# Varying a minibinder against YceI

The target is the protein YceI.

Target sequence: MKNRIISVSLLSSLLFVCSVQAKTVNYKLDESHTSVVISWNHLGFSNPTASIHQVDGVVKFDPKTKVVSLVDINIPTTSIDTGVSALNKEFGEADYFDTTHYPVAHFKSTQITMNGNQYDVYGNLTIKSITKPIILHAMLNKSGFQGMEKKNAVGFNATGVIKRSDFKIDKYVPYVSDEIKISISSEAYSE

Starting binder sequence: MERFKGVEVLAEYDPEEGIAVFEVYKRTPDGEPEPVYAVVALVEDPEEFERRRERFLARARRRLR

Folding the sequences together gives this model.
Amino acid sequence: MKNRIISVSLLSSLLFVCSVQAKTVNYKLDESHTSVVISWNHLGFSNPTASIHQVDGVVKFDPKTKVVSLVDINIPTTSIDTGVSALNKEFGEADYFDTTHYPVAHFKSTQITMNGNQYDVYGNLTIKSITKPIILHAMLNKSGFQGMEKKNAVGFNATGVIKRSDFKIDKYVPYVSDEIKISISSEAYSE
Amino acid sequence: MERFKGVEVLAEYDPEEGIAVFEVYKRTPDGEPEPVYAVVALVEDPEEFERRRERFLARARRRLR
């Protein structure tokens, strides 16, 4: 493990180099308390939604500093649920998620900027065979010991916007919107 | 800042994982670090880390002037 930390005080008569070790801990997403919802506009009349389930992955989080160093998430598109059986089937077809060939989408962060309890999470989203950079805007709701699970926990919400045509899921654009709004609420527990 | 004397800056690089961490933090009256700003990025190249470190330090000086 690397313990080489350099701290530099830039402006004040204060100190100085101190040794601060990065202490990120792996937190595993709790699939039963992780909600991913997407929404689009249908013909101007409504904004339907679908839920994506069984989302798992790792968040590397330092509970002392609240720094997040990695978000690495698997998103099973096979789990997508619109509440309508025919639409669920359609979303699995080749013009949509093509779940037979690409059952899992993936997000991996490339840069995370923290300002207080708010984070801008830059990362690469892979859907089907296409990878695109996106930004998720997240807020840390709580970090602390969860007595029922007897583990340290983090809870957060996040939002984002993507264009489905970037992933070649563009059937009916623009009558069914190209813009997809993403809403995430999640809990994760230390390993 | 008068009550919290000074601000500390951290720049750290993990070459095995390619992770760079840049933090600006202050210490509470109890001595605990409280970050006010941080950037974590994937950086494959140590020379790129050094370039980012220099930019981060320059930005930190401007914010704390």

All structures and binding effects described here are computed, not measured in a laboratory.

## Variant 1

The binder receives alanine in place of both Val39 and Leu42, and the calculation disfavors the pair. In the parent, here the starting design, these third-strand residues rest against the target: Val39 on Gln111 and Thr113, and Leu42 on Thr110, with a backbone hydrogen bond as well. The variant has no reliable bound arrangement, perhaps because alanine covers too little of this target strand.

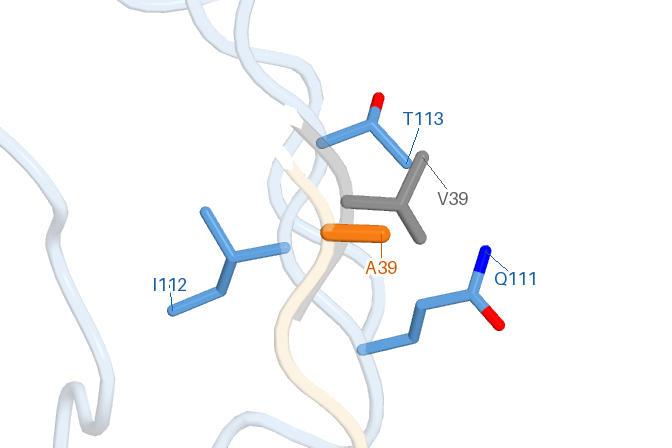
Alanine in place of binder Val39 near target Gln111 and Thr113, with the old side chain gray, the new one orange and target residues blue. In every panel, a dashed line is a polar contact in that particular model; the description keeps to bonds found in a majority of the models.

## Variant 2

Aspartate in place of Glu12, asparagine in place of Glu23 and lysine in place of Arg52 are predicted to diminish binding. The parent's Glu23, on the second strand, lies against target Val67, while Glu12 grazes the region around target Arg4, and helical Arg52 brushes target Gln111. Each replacement is shorter, so lost reach may explain why the variant cannot be placed with confidence.

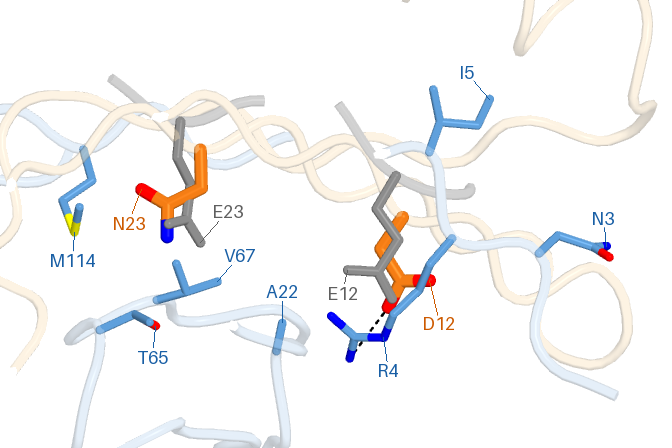
Aspartate and asparagine in place of binder Glu12 and Glu23, with target Arg4, Ile5 and Val67.

## Variant 3

The calculation disfavors asparagine in place of Arg52 combined with methionine in place of Leu64. These binder helix residues only skim target Gln111 and Leu11, respectively. Such faint contacts do not explain why the variant's position is uncertain.

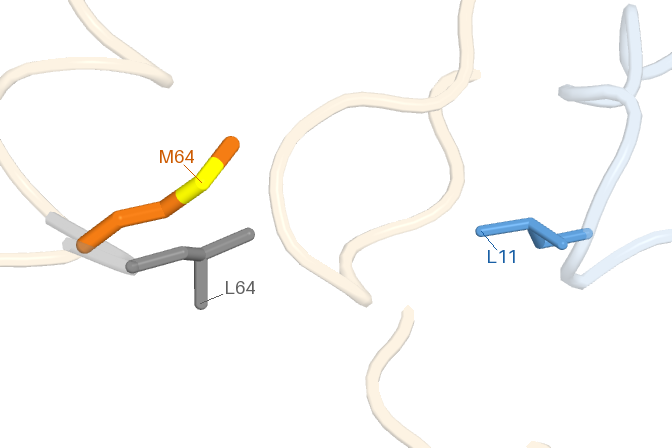
Methionine in place of binder Leu64, beside target Leu11.

## Variant 4

With isoleucine in place of Tyr25, methionine in place of Tyr37 and tyrosine in place of Val40, predicted binding diminishes. The parent's Tyr25 grazes target Cys18 and Val20, and Tyr37 meets target Thr113. Binder Val40 sits against target Ser69 while its backbone hydrogen-bonds to target Ile112. No dependable complex emerges; a ring at position 40 might crowd the paired strands, although either lost tyrosine could also matter.

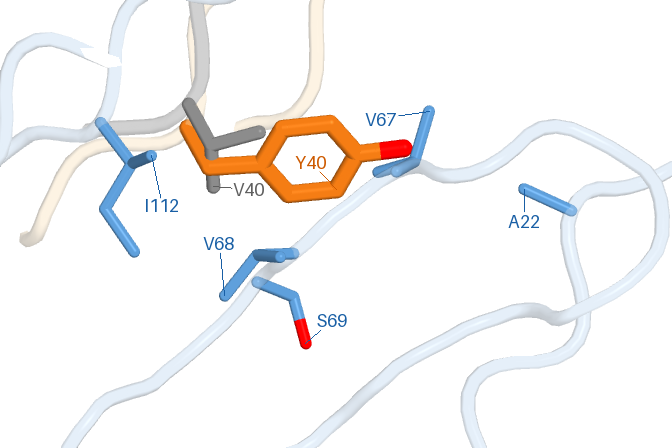
Tyrosine in place of binder Val40, near target Val67, Ser69 and Ile112.

## Variant 5

Histidine in place of Ala11, together with glutamate in place of Tyr37, is disfavored by the calculation. In the parent, first-strand Ala11 lightly touches target Ile6, and Tyr37 covers target Thr113. Added bulk at the first site, or a charge replacing the ring at the second, could account for the poorly defined complex.

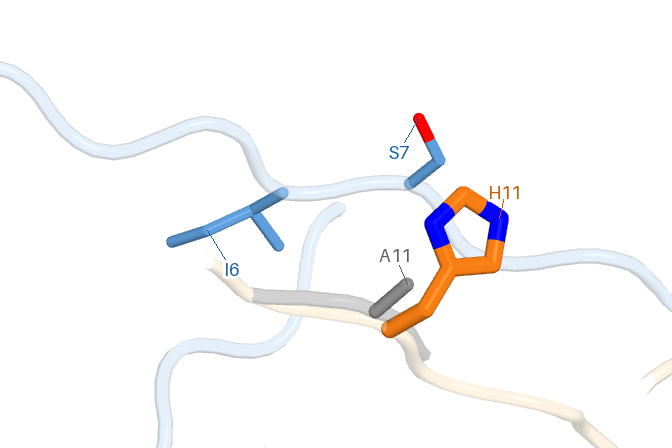
Histidine in place of binder Ala11, beside target Ile6 and Ser7.

## Variant 6

This variant has phenylalanine in place of Pro35 and lysine in place of Arg65, and it is disfavored. The parent's Pro35, on the third strand, nestles against target Thr65 and Met114, whereas its terminal Arg65 has no lasting contact. The large ring is therefore the likelier reason that no clear binding mode is found.

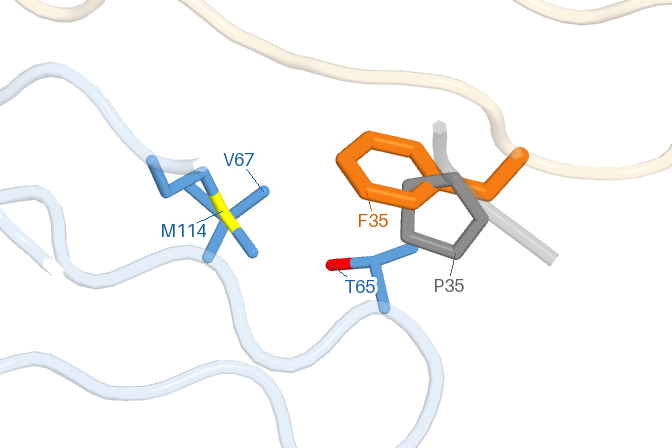
Phenylalanine in place of binder Pro35, near target Thr65, Val67 and Met114.

## Variant 7

Glutamate in place of Asp14, lysine in place of Glu23 and leucine in place of Tyr37 are expected to diminish binding. The parent's Asp14 has no steady partner, but Glu23 and Tyr37 meet target Val67 and Thr113. The variant's placement is unresolved, plausibly because both of these contacting side chains are altered.

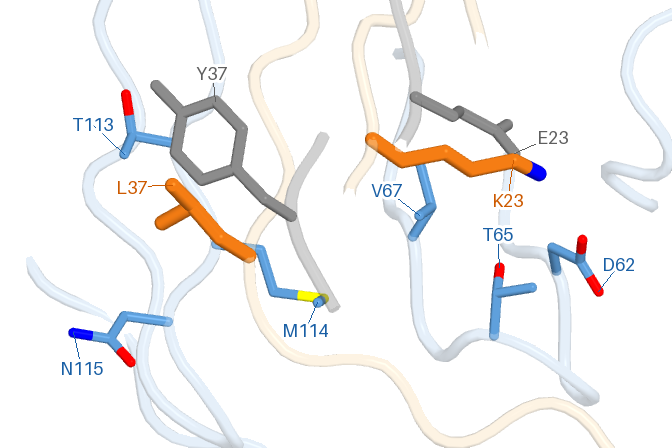
Lysine and leucine in place of binder Glu23 and Tyr37, with target Val67 and Thr113.

## Variant 8

Phenylalanine in place of Val9, aspartate in place of Glu16 and leucine in place of Val40 are disfavored as a set. In the parent, Val9 skims target Ile6 through Val8, and loop residue Glu16 brushes target Lys2. The variant cannot be located reliably on the target. Leucine is larger than valine and less suited to a strand, so it may disturb pairing with target Ile112.

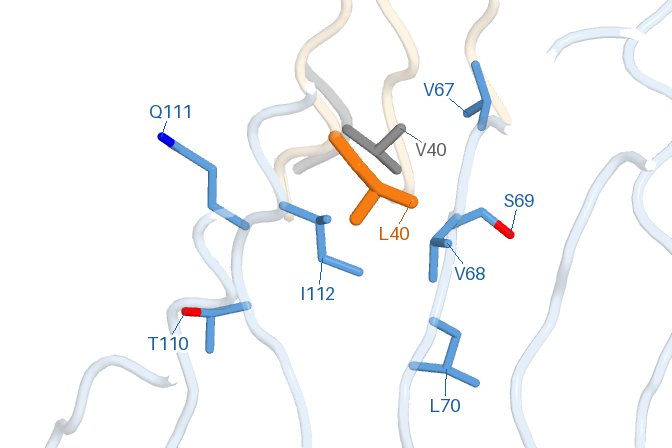
Leucine in place of binder Val40 near target Ser69 and Ile112, with the variant overlaid on the parent's pose.

## Variant 9

Isoleucine in place of Glu12, phenylalanine in place of Val40 and isoleucine in place of Arg65 diminish predicted binding. The new contacts are too uncertain to read. Tyrosine, leucine and phenylalanine at binder position 40 all appear in disfavored variants, which suggests limited room beside target Ser69, though none is tested alone. The starting design remains the parent.

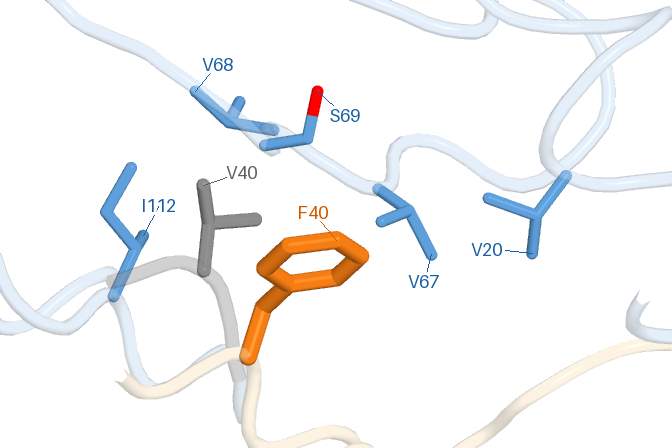
Phenylalanine in place of binder Val40, near target Val67, Ser69 and Ile112.

## Variant 10

Valine in place of Leu10, methionine in place of Ile19 and leucine in place of Pro33 are predicted to boost binding. The binder shifts, and its residue 10 trades contact with target Val20 for a light touch on target Ile6. Binder Met19, on the second strand, now just reaches target Ser69, while position 33 still lacks a steady partner. These slight contacts do not explain the gain. The variant becomes the parent.

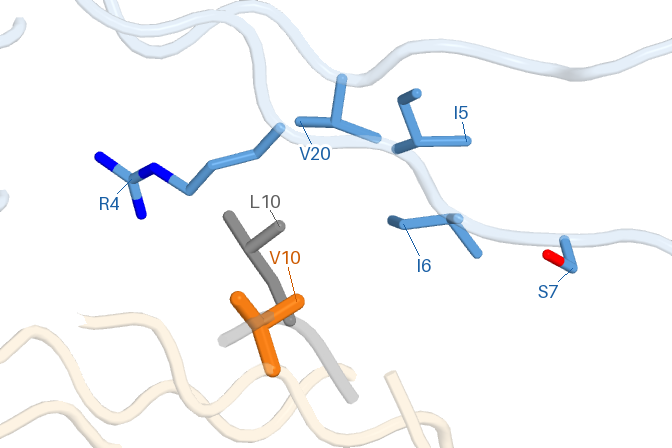
Valine in place of binder Leu10, with target Ile6 and Val20.

## Variant 11

With glutamate in place of Arg3 and valine in place of Leu33, the variant is disfavored. Binder loop position 3 has no lasting contact either way. As the binder moves, Val33 grazes target Lys64 and Thr65, and Pro35 regains contact with target Met114. These additions leave the loss unexplained, and Leu33 is kept.

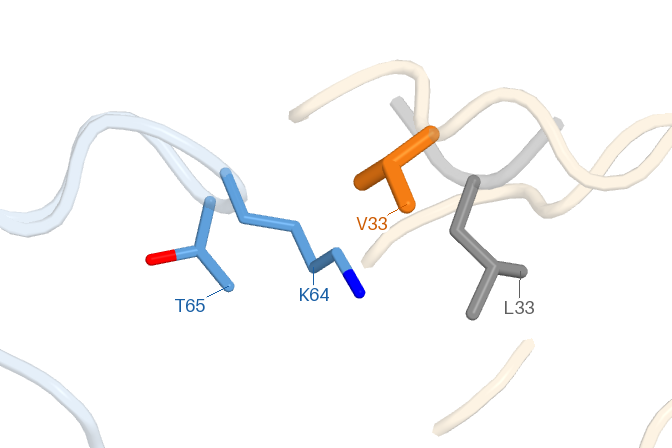
Valine in place of binder Leu33 near target Lys64 and Thr65, with the parent overlaid on the new pose.

## Variant 12

Glutamine in place of Asp14 and phenylalanine in place of Leu42 leave predicted binding essentially unchanged. The binder shifts, and position 14 loses its faint contact with target Lys2. Binder Phe42 keeps the packing and backbone hydrogen bond with target Thr110 and also reaches target Leu70. A larger hydrophobic residue seems tolerated here, but the parent is retained.

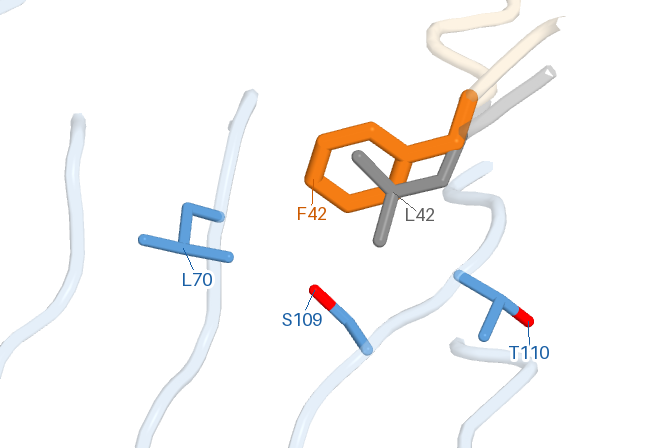
Phenylalanine in place of binder Leu42, with target Leu70 and Thr110.

## Variant 13

Leucine in place of Ala41 and glutamine in place of Arg52 are disfavored by the calculation. Binder Leu41 meets target Gln111 as alanine does, but Gln52 loses arginine's light touch on that residue. The binder repositions, settling Met19 against target Ser69. Crowding near target Gln111 or loss of the arginine could be responsible.

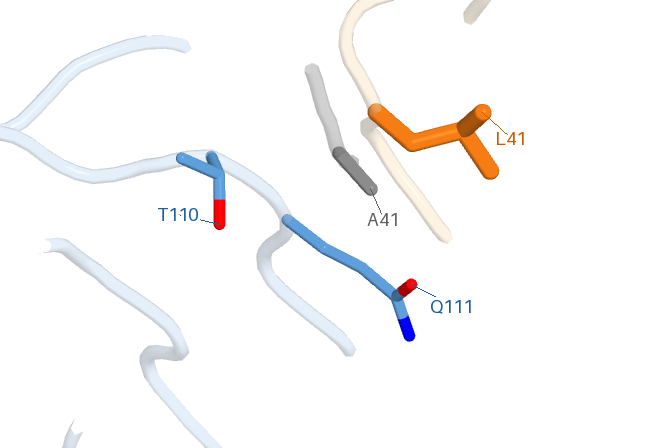
Leucine in place of binder Ala41, beside target Thr110 and Gln111.

## Variant 14

Lysine in place of Arg3, methionine in place of Asp14 and lysine in place of Pro35 are predicted to diminish binding sharply. Of the three parent residues, only Pro35 is firmly in contact, against target Thr65. The variant has no trustworthy bound position. A long, charged side chain may suit that site poorly, given nearby target Lys64 and the nonpolar Val67 and Met114.

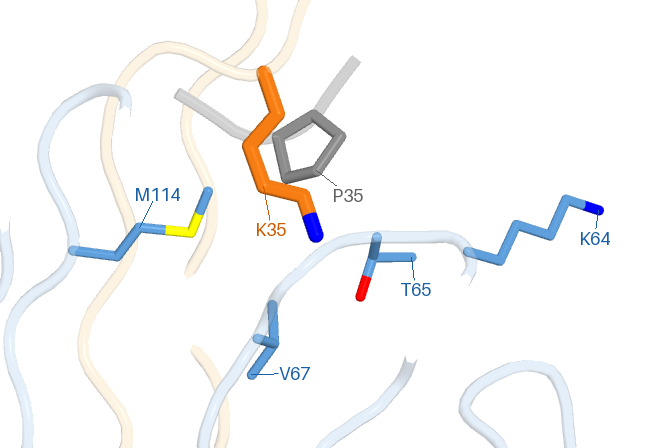
Lysine in place of binder Pro35, near target Lys64, Thr65 and Met114.

## Variant 15

Asparagine in place of Asp14, together with valine in place of Pro35, is favored by the calculation. The binder shifts, and Asn14 gives up the slight contact with target Lys2. Where proline meets only target Thr65, Val35 also engages target Val67 and Met114. A compact, nonpolar strand former plausibly fits this patch better than phenylalanine or lysine, although its effect is not isolated. Both substitutions pass into the parent.

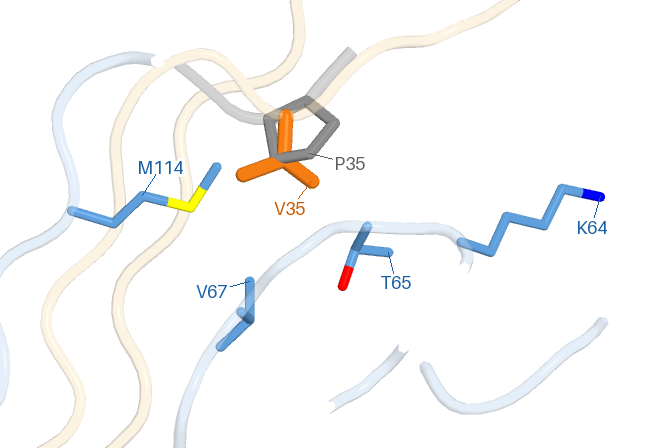
Valine in place of binder Pro35, with target Thr65, Val67 and Met114.

## Variant 16

Isoleucine in place of Glu8 and threonine in place of Val24 boost predicted binding. On the binder's first strand, Glu8 has no steady partner, whereas Ile8 lies against target Leu10 and Phe16. The binder adjusts, and its Val9 gains a backbone hydrogen bond to target Ser9. Binder position 24 makes no lasting contact before or after, so covering the hydrophobic patch is the likelier cause. Both substitutions are kept.

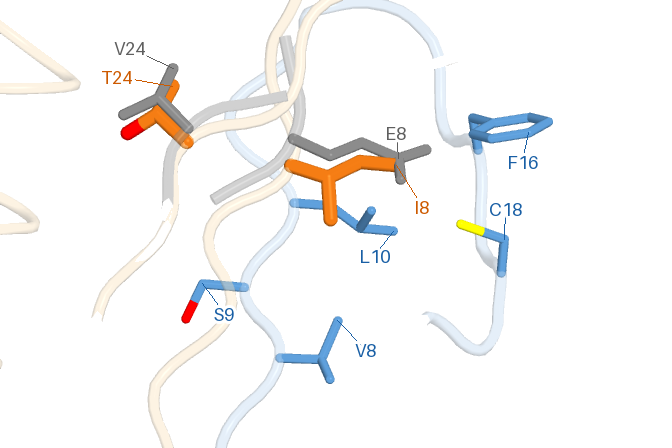
Isoleucine and threonine in place of binder Glu8 and Val24, with target Ser9, Leu10 and Phe16 and the parent overlaid on the new pose.

## What the target asks of a binder

Variant 16 is the best design overall, strongly favored by the calculation over the start. It carries Ile8, Val10, Asn14, Met19, Thr24, Leu33 and Val35.

Final binder sequence: MERFKGVIVVAEYNPEEGMAVFETYKRTPDGELEVVYAVVALVEDPEEFERRRERFLARARRRLR

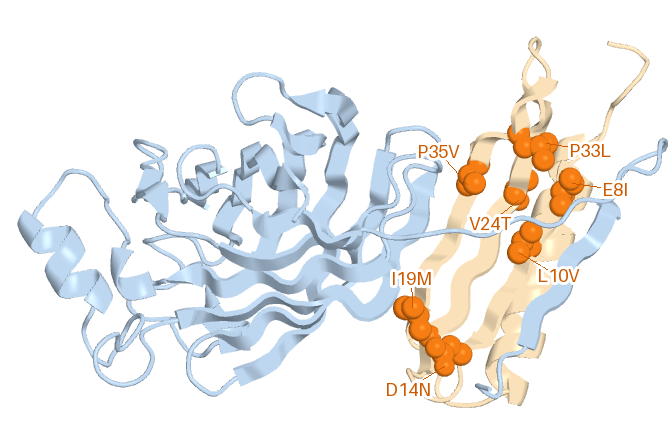
The final complex, with the target pale blue, the binder pale orange and side chains that differ from the start as orange spheres.

The predictions favor backbone pairing along two stretches of the target. In the confidently modelled final complex, binder Val7, Val9, Ala11 and Tyr13 hydrogen-bond to target Leu11, Ser9, Ser7 and Ile5. Binder Val36, Ala38, Val40 and Leu42 do likewise with target Gly116, Met114, Ile112 and Thr110.

Along the first stretch, the favored design offers largely nonpolar surfaces. Binder Ile8 covers target Leu10 and joins binder Phe4, Arg27 and Leu33 around target Phe16. Binder Val10 meets target Val8 and Val20, while helix residues Leu57, Arg61 and Leu64 gather around target Leu11. Polar support comes from binder Glu12, in a salt bridge with target Arg4, and binder Arg52, hydrogen-bonded to target Gln111.

Along the second stretch, the predictions favor compact valines at binder positions 35, 39 and 40, tyrosine at 37, alanine at 41 and leucine or phenylalanine at 42, with Glu23 against target Val67. They argue against enlarging binder position 40 or 41, placing phenylalanine or lysine at 35, trimming 39 and 42 together, or replacing Glu12, Glu23, Tyr37 or Arg52. Because every variant combines substitutions, each of these single-position preferences remains an inference.